Student: A phenylalanine on one of the target's helices lies where the binder's loops meet, beside a run of hydrophobic strand residues. The target is a dual specificity phosphatase catalytic domain-containing protein from Neopterygii, and the binder is a nanobody, numbered sequentially rather than by an antibody scheme.

Target: MGNGVNKVLPGLYLGNFKDARDREQLARHNITHILSIHDSAAPLLQEMTYLCIPAADLPTQNLTQYFKESISFMHESRLKGEGCLVHCTGHG

Starting nanobody: QVQLQESGGGLVQAGGSLRLSCVASGRTISNDLVVWFRQAPGKERKFVAAILLEETNAAESVKGRFTISRDNAKNTVHLQMNSLKPEDTAVYYCHSIDFPRGKHYWGKGTQVTVSS

The predicted pose of the binder on its target:
């Protein structure tokens, strides 16, 4: 956890905000997709494909759609043999 | 209130087995990414194994020895640990990630001690 991203599934990495900005680490793991889930989620690095999910309290009926979108997004990168980084609100 | 409770740790001789459980209350974790981490004294937490839906993975150091599984009827994730080594000695933590809400949940951990 504290030493960069963790490969939690084939093509899926878990990390923090520092990891999401670390171009060298992202390139080393062939990460091309970033799933960002937090209040101020927005694309940052121009070379990356983003899915940004605001963590604010949204209408609860949208939760199933966000889950489906997250799964599809992670699948897109894995179909290409590339990696997806997931990062959420800081630490719990 | 969402809670994760780990259990199943203890003292075991090298070569032995333990089965850890992570039981969730307050919400259903069947769609969560659930990860086991471990932390030895004075060291950083390290990835052990993960499960999302039907897909699983384990760290190279434990592949073939540890198996993660899910029992959705009991809202529980298990870590079966076989062929234990002294190097596996650590506090094991259950970590669950709620993708739509972007929330992390951690259990308090369960101690595993493997004696030679």
């Amino acid at each position: 956890m504290g030493n960069g991203v963790n490969k939690v599934l084939p093509g899926l990495y878990l990390g923090n905000f520092k990891d999401a900005r670390d171009r060298e680490q992202l390139a080393r793991h062939n990460i091309t997709h970033i799933l960002s889930i937090h209040d101020s989620a927005a694309p940052l690095l121009q070379e990356m494909t983003y899915l940004c999910i605001p963590a604010a309290d949204l209408p609860t009926q949208n939760l199933t759609q966000y889950f489906k979108e997250s799964i599809s997004f992670m699948h897109e990168s894995r179909l290409k043999g590339e990696g997806c980084l997931v990062h959420c609100t800081g630490h719990g | 209130q969402v809670q994760l409770q780990e259990s199943g740790g203890g003292l075991v001789q090298a070569g032995g087995s333990l089965r850890l459980s992570c039981v969730a209350s307050g919400r259903t974790i069947s769609n969560d990414l659930v990860v086991w981490f471990r932390q030895a004294p004075g060291k950083e937490r390290k990835f052990v194994a993960a499960i999302l839906l039907e897909e699983t993975n384990a760290a190279e150091s434990v592949k073939g020895r540890f198996t993660i599984s899910r029992d959705n009827a009991k809202n529980t994730v298990h870590l079966q640990m076989n062929s234990l080594k002294p190097e596996d000695t650590a506090v094991y933590y259950c970590h669950s990630i709620d993708f739509p809400r972007g929330k992390h949940y951690w259990g308090k951990g369960t101690q595993v001690t493997v004696s030679s």

How should I read each design?

Tutor: Every structure and binding effect here is inferred by computation, not observed. Each design is compared with the template, the best design so far. Your phenylalanine is the target's Phe67.

Student: Is it true that mutating the binder's leucine 52 to phenylalanine would leave binding unaffected?

Tutor: Yes, predicted binding is essentially unaffected. In CDR2, Leu52 rests against the target's Leu9 and Ile71. The ring also reaches target Phe67 and Met74, but binder Leu53 loses Phe67, perhaps cancelling the gain. The template stays.

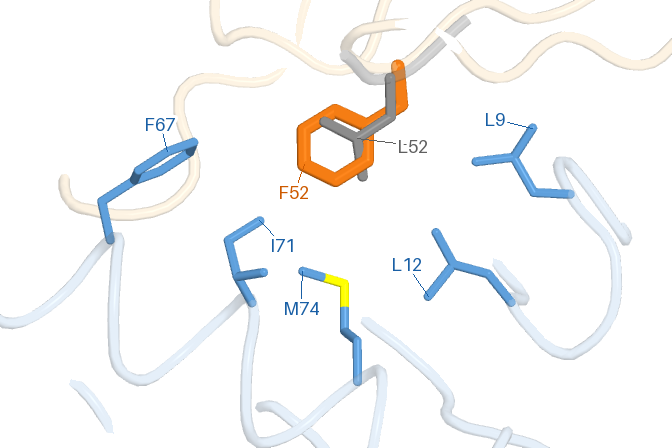
Leucine 52 to phenylalanine, with the old side chain gray, the new one orange, and target residues including Leu9, Phe67, Ile71 and Met74 blue. In every panel, a dashed line is a polar contact in that particular model; the text follows the consensus of the predictions, so the two can differ.

Student: Judge the glycine 102 to asparagine design: does binding drop?

Tutor: Yes, it is predicted to drop. The backbone of Gly102, in CDR3, hydrogen-bonds to target Thr89. Asparagine bonds to the target's backbone at Ile37 and Thr89 and touches Ile37, Ala55 and Cys88, while binder Leu33 loses target Val8. These richer contacts don't explain the decline.

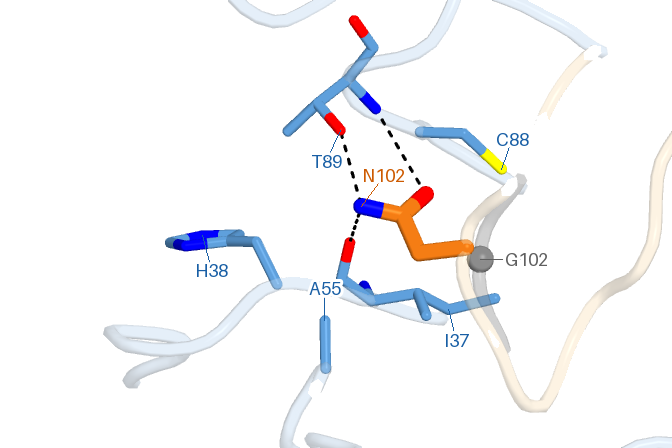
Glycine 102 to asparagine, with target Ile37, Ala55, Cys88 and Thr89.

Student: Consider alanine 50 to lysine. Does it raise, lower, or preserve binding?

Tutor: It lowers predicted binding sharply. Ala50 in CDR2 sits against target Val8, and with lysine the complex cannot be placed reliably. A long, charged side chain probably finds neither room nor a partner there.

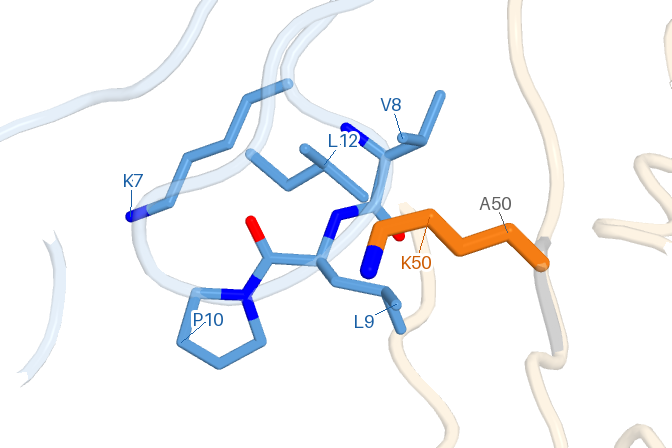
Alanine 50 to lysine, laid onto the template's pose, with target Lys7, Val8 and Leu9.

Student: Any binding benefit from asparagine 31 to valine?

Tutor: No predicted benefit, and no harm. Either side chain at this CDR1 position touches target Phe67. Binder Val35 picks up target Val8 and binder Phe99 picks up target Ser70, without advancing the design.

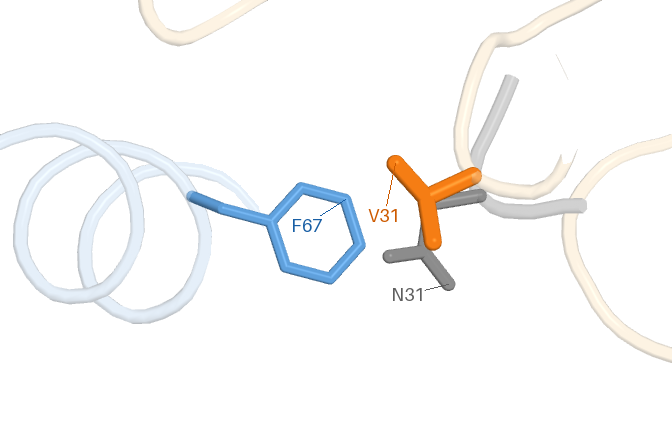
Asparagine 31 to valine, beside target Phe67.

Student: What is your verdict on leucine 53 to tryptophan: a help, a hindrance, or neither?

Tutor: A hindrance to modelled binding. Leu53 in CDR2 leans on target Phe67, and tryptophan extends to Ile71. Other contacts appear, including a hydrogen bond from binder Asn57 to the backbone of target Lys7, while binder Leu33 loses target Val8. The bulky ring may fit awkwardly, but the contacts give no clear cause.

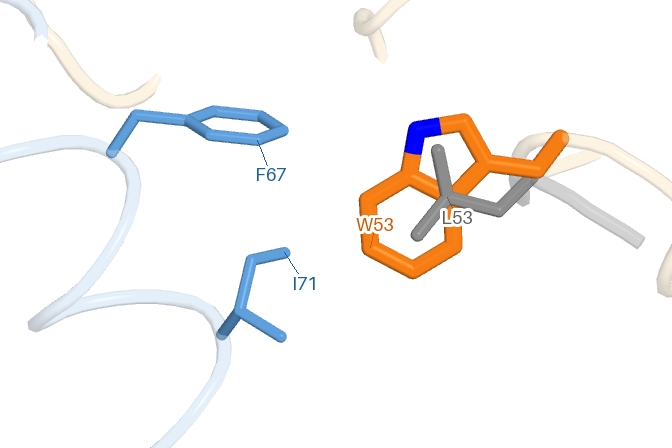
Leucine 53 to tryptophan, with target Phe67 and Ile71.

Student: Would isoleucine 97 to valine leave binding unaffected?

Tutor: Yes, essentially, as computed. This CDR3 residue still meets target Leu14 when one carbon shorter, and the framework's Glu44 loses target Gly2 at no evident cost. The starting design remains the template.

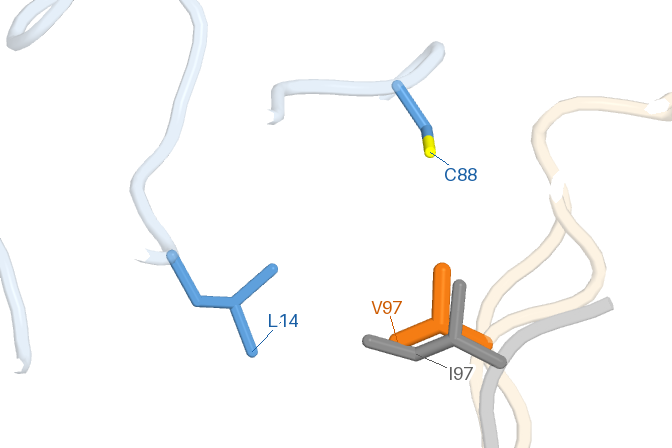
Isoleucine 97 to valine, with target Leu14 and Cys88.

Student: Judge histidine 104 to aspartate: does binding drop?

Tutor: No, predicted binding climbs, and this design becomes the template. Both residues touch target Cys88 from CDR3. The gains lie elsewhere: binder Val35 meets target Val8, the framework's Phe37 meets target Leu14, and binder Ile97 reaches target Cys88. The smaller side chain may let the nanobody settle closer against the hydrophobic strands. No salt bridge appears, so the role of the charge is unclear.

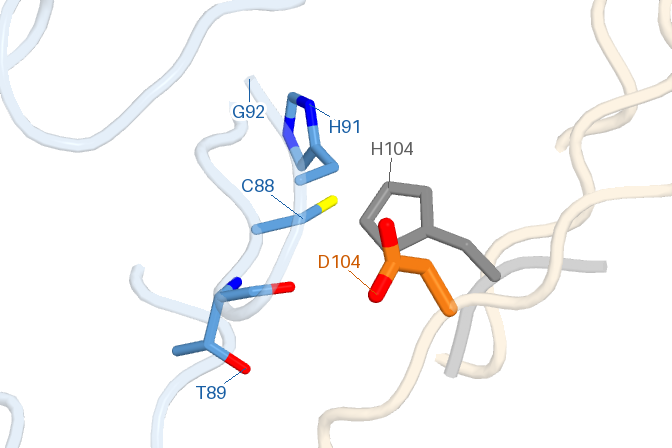
Histidine 104 to aspartate, with target Cys88, Thr89 and His91.

Student: Consider arginine 101 to tryptophan. Does it raise, lower, or preserve binding?

Tutor: It lowers it greatly in the prediction. Arg101 in CDR3 lies against target Leu63. Tryptophan adds target Leu58, and binder Lys103 meets target His91. Over in CDR2, however, Leu52 loses target Ile71, and Asn57 loses the template's hydrogen bond to the backbone of target Val8. Accommodating the ring on one loop may pull another out of place.

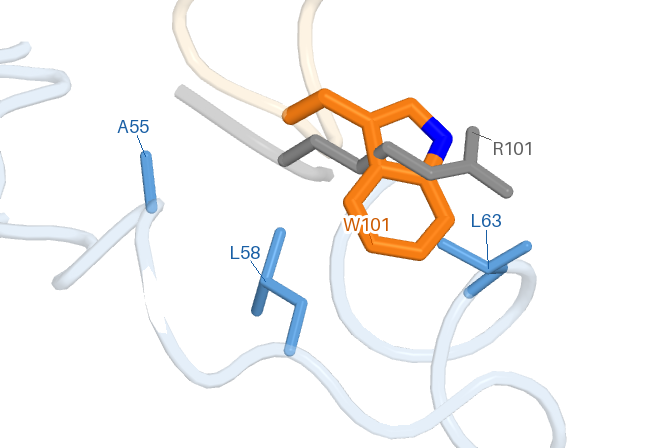
Arginine 101 to tryptophan, with target Ala55, Leu58 and Leu63.

Student: Any benefit from glutamate 55 to tryptophan?

Tutor: None. It's a severe predicted liability. Glu55 in CDR2 touches target Leu9 and forms a salt bridge with target Arg78. Tryptophan yields no trustworthy arrangement of the complex. It removes the charge and adds bulk at once, so either could be responsible.

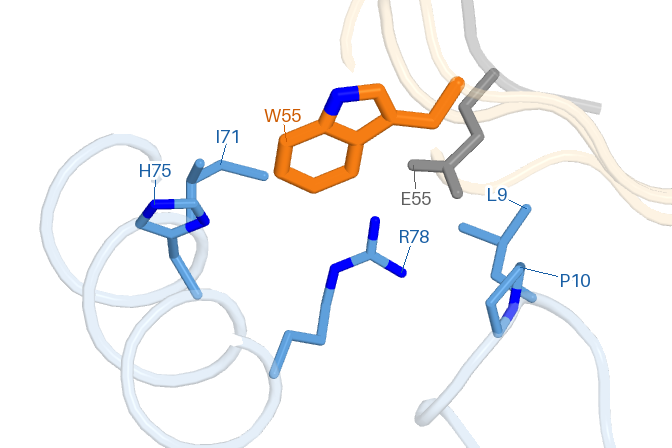
Glutamate 55 to tryptophan, with target Leu9, His75 and Arg78.

Student: Is proline 100 to isoleucine a help, a hindrance, or neither?

Tutor: Neither, really, for expected binding. Isoleucine keeps this CDR3 position's contacts with target Leu63 and Phe67, though binder Arg101 slips off Leu63. The proline ring seems dispensable, but the template is unchanged.

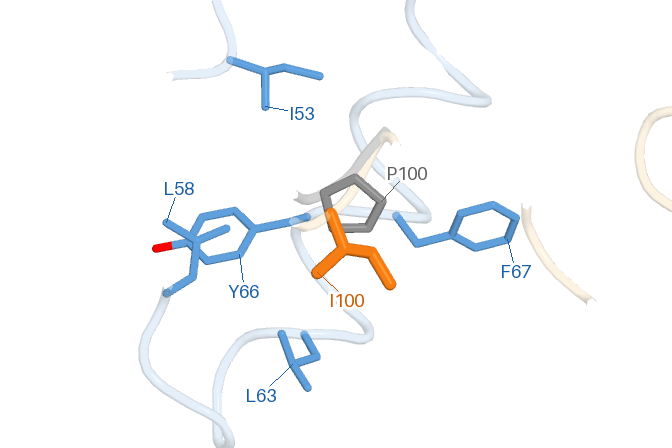
Proline 100 to isoleucine, with target Leu63, Tyr66 and Phe67.

Student: Is it true that glutamate 55 to valine would leave binding unaffected?

Tutor: No, binding is predicted to drop. Valine still touches target Leu9 but cannot pair with Arg78. Binder Asn57 also loses its bond to target Val8, and binder Ile97 leaves target Cys88. Hydrophobic contact alone apparently cannot replace the salt bridge.

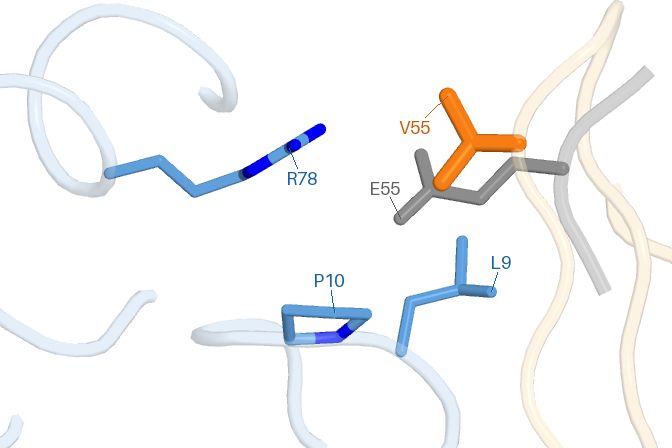
Glutamate 55 to valine, with target Leu9, Pro10 and Arg78.

Student: Judge the valine 35 to glutamine design: does binding drop?

Tutor: Yes, computed binding drops steeply. Val35 in CDR1 nestles against target Val8, and the glutamine design has no dependable placement. Burying a longer, polar side chain without hydrogen-bond partners is costly, which may be the trouble here.

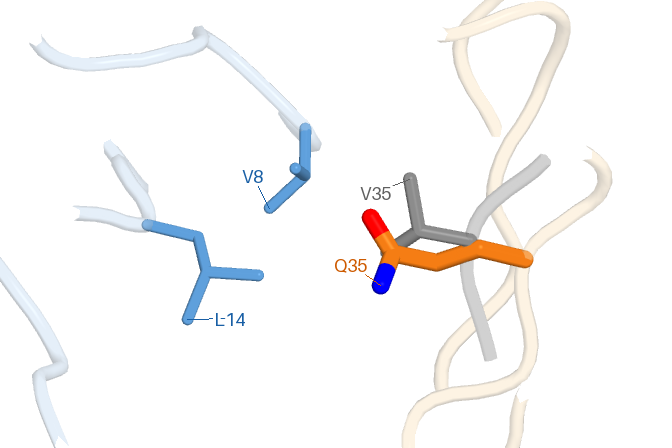
Valine 35 to glutamine, with target Val8 and Leu14.

Student: Consider glutamate 55 to glycine. Is binding raised, lowered, or preserved?

Tutor: Lowered, by prediction. Glycine gives up the bridge to target Arg78 and only grazes Leu9. Binder Val35 and Leu52 lose target Val8 and Ile71 respectively, and binder Asn57 shifts its hydrogen bond from target Val8 to Lys7. Large, medium and tiny replacements all fare worse, which points to the negative charge as what matters.

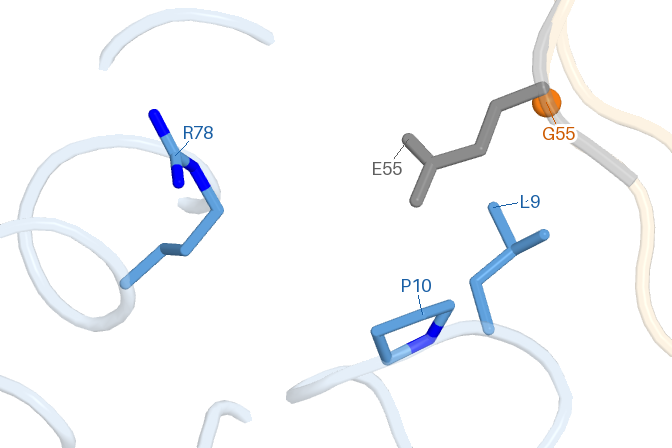
Glutamate 55 to glycine, with target Leu9, Pro10 and Arg78.

Student: Any binding benefit from asparagine 57 to threonine?

Tutor: None, and the predicted loss is large. In the template, Asn57 of CDR2 lies along target Val8 and Leu9 and hydrogen-bonds to the Val8 backbone. With threonine, the binding geometry is uncertain. Threonine is polar too, but it is shorter and branches near the backbone, so it probably cannot fit the same way.

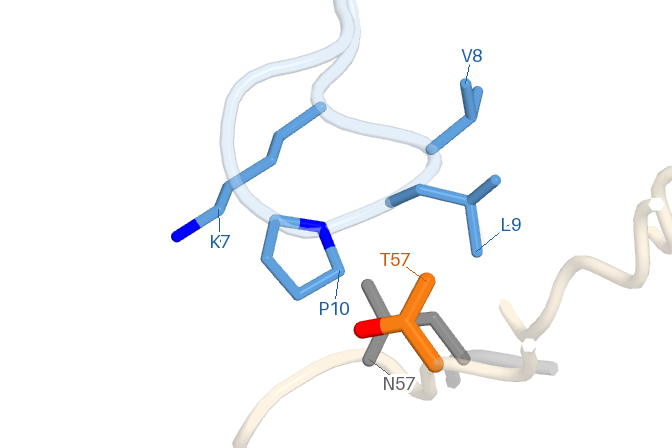
Asparagine 57 to threonine, with target Lys7, Val8 and Leu9.

Student: Your verdict on leucine 52 to alanine: help, hindrance, or neither?

Tutor: A major hindrance, as modelled. In the current template, binder Leu52 spans the target's strand residue Leu9 and helix residues Ile71 and Met74. Alanine gives no convincing complex. Since phenylalanine is tolerated in the starting design, this position seems to need enough hydrophobic bulk to fill that gap.

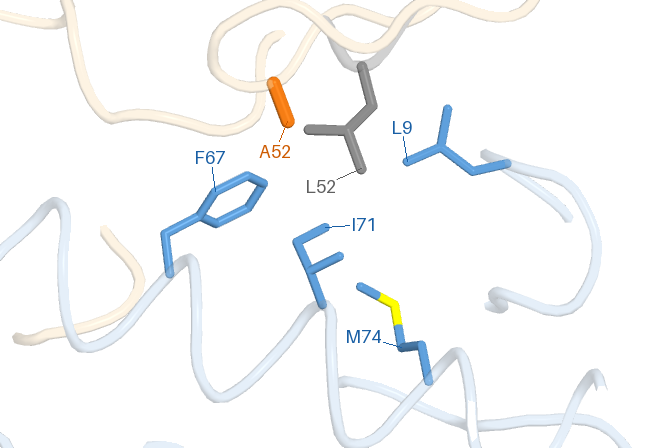
Leucine 52 to alanine, with target Leu9, Ile71 and Met74.

Student: Is it true that asparagine 31 to arginine would leave binding unaffected?

Tutor: Yes, the prediction is about level. Arginine keeps the contact with target Phe67 and adds a hydrogen bond to target Thr64. Such bonds often earn little where water competes for them. With valine also neutral, this looks like a permissive position.

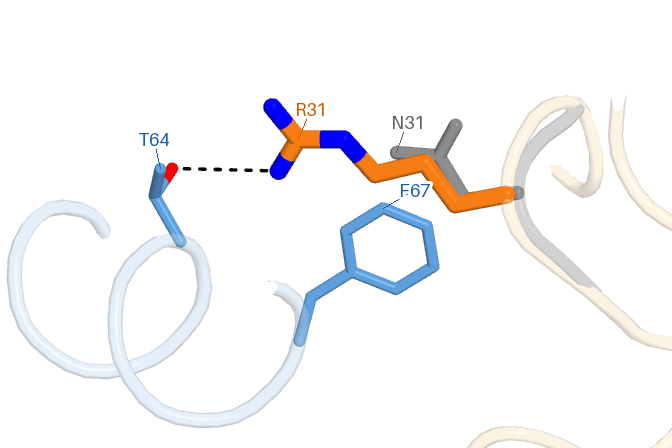
Asparagine 31 to arginine, with target Thr64 and Phe67.

Student: Judge leucine 53 to glutamate: does binding drop?

Tutor: No, it is expected to hold steady, and the template keeps leucine. Glutamate also touches target Phe67, perhaps through its methylene groups while the charge faces water. This position seems to accept a charge more readily than tryptophan's bulk.

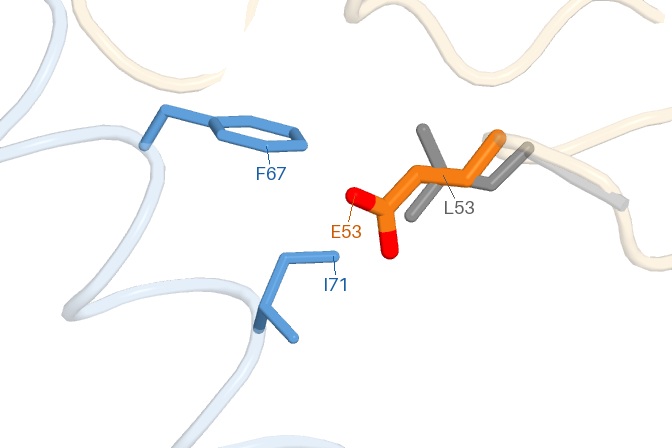
Leucine 53 to glutamate, with target Phe67 and Ile71.

Student: Consider proline 100 to glycine. Does it raise, lower, or preserve binding?

Tutor: It raises predicted binding, and the mutation joins the template. Proline presses on target Leu63 and Phe67, whereas glycine only brushes those and the target's Ile53 and Tyr66. Lighter contact doesn't itself explain a gain. Since isoleucine is neutral here, glycine's flexibility or lack of a side chain may let CDR3 seat better.

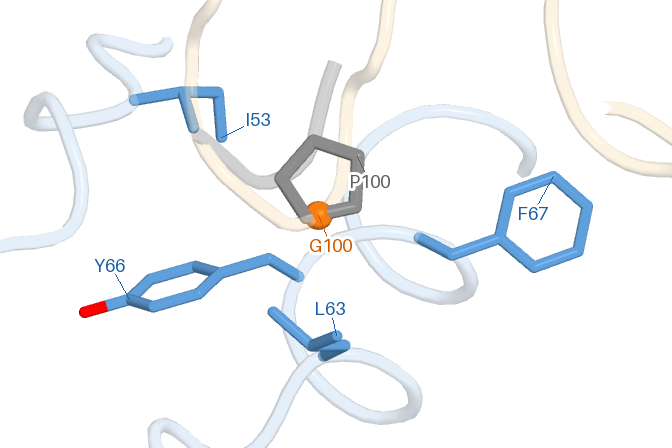
Proline 100 to glycine, with target Ile53, Leu63, Tyr66 and Phe67.

Student: Which design is best overall?

Tutor: The one carrying histidine 104 to aspartate and proline 100 to glycine. It is predicted to bind far better than the start, with a confidently modelled interface.

Final nanobody: QVQLQESGGGLVQAGGSLRLSCVASGRTISNDLVVWFRQAPGKERKFVAAILLEETNAAESVKGRFTISRDNAKNTVHLQMNSLKPEDTAVYYCHSIDFGRGKDYWGKGTQVTVSS

Compared with the start, binder Phe99 additionally reaches target Leu35 and Ser70, binder Ile97 adds target Val86 and Cys88, and the backbones of binder Arg101 and target Ala56 share a hydrogen bond.

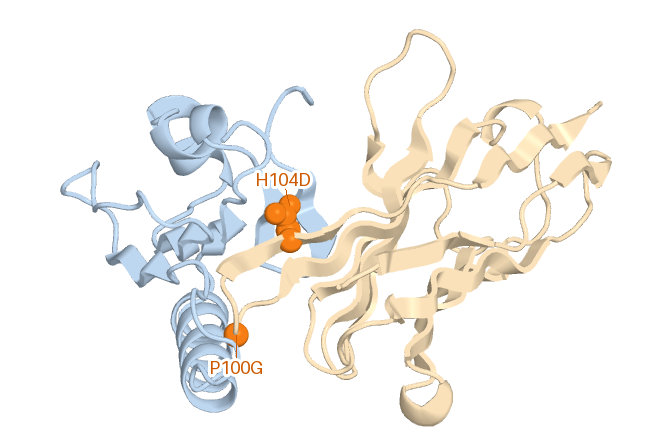
The final complex, with the target pale blue, the binder pale orange, and the mutations at binder positions 100 and 104 as orange spheres.

Student: So what does this target want from a binder?

Tutor: The predictions favor a close hydrophobic fit. The target's Val8 is covered by the binder's small, nonpolar Val35 and Ala50, along with framework Phe47, while target Leu14 takes binder Phe37 and Ile97, where valine also serves. Binder position 52 needs leucine or similar bulk against target Leu9, Ile71 and Met74. Binder Phe99 lies among target Ile37, Phe67, Met74 and Val86 and looks central, though no mutation tests it.

Among the binder's polar residues, they favor glutamate at 55, paired with target Arg78, and asparagine over threonine at 57, although its hydrogen bond is absent from the final model. In CDR3 they favor glycine at 100 and 102, arginine at 101 and aspartate at 104. Position 31 tolerates variety, and 53 accepts leucine or glutamate.

They disfavor long polar or charged side chains at binder positions 35 and 50, shrinking 52, removing the charge at 55, and tryptophan at 53, 55 or 101. Extra contacts at a mutated residue are a poor guide here, because predicted binding seems to depend on how the whole interface seats.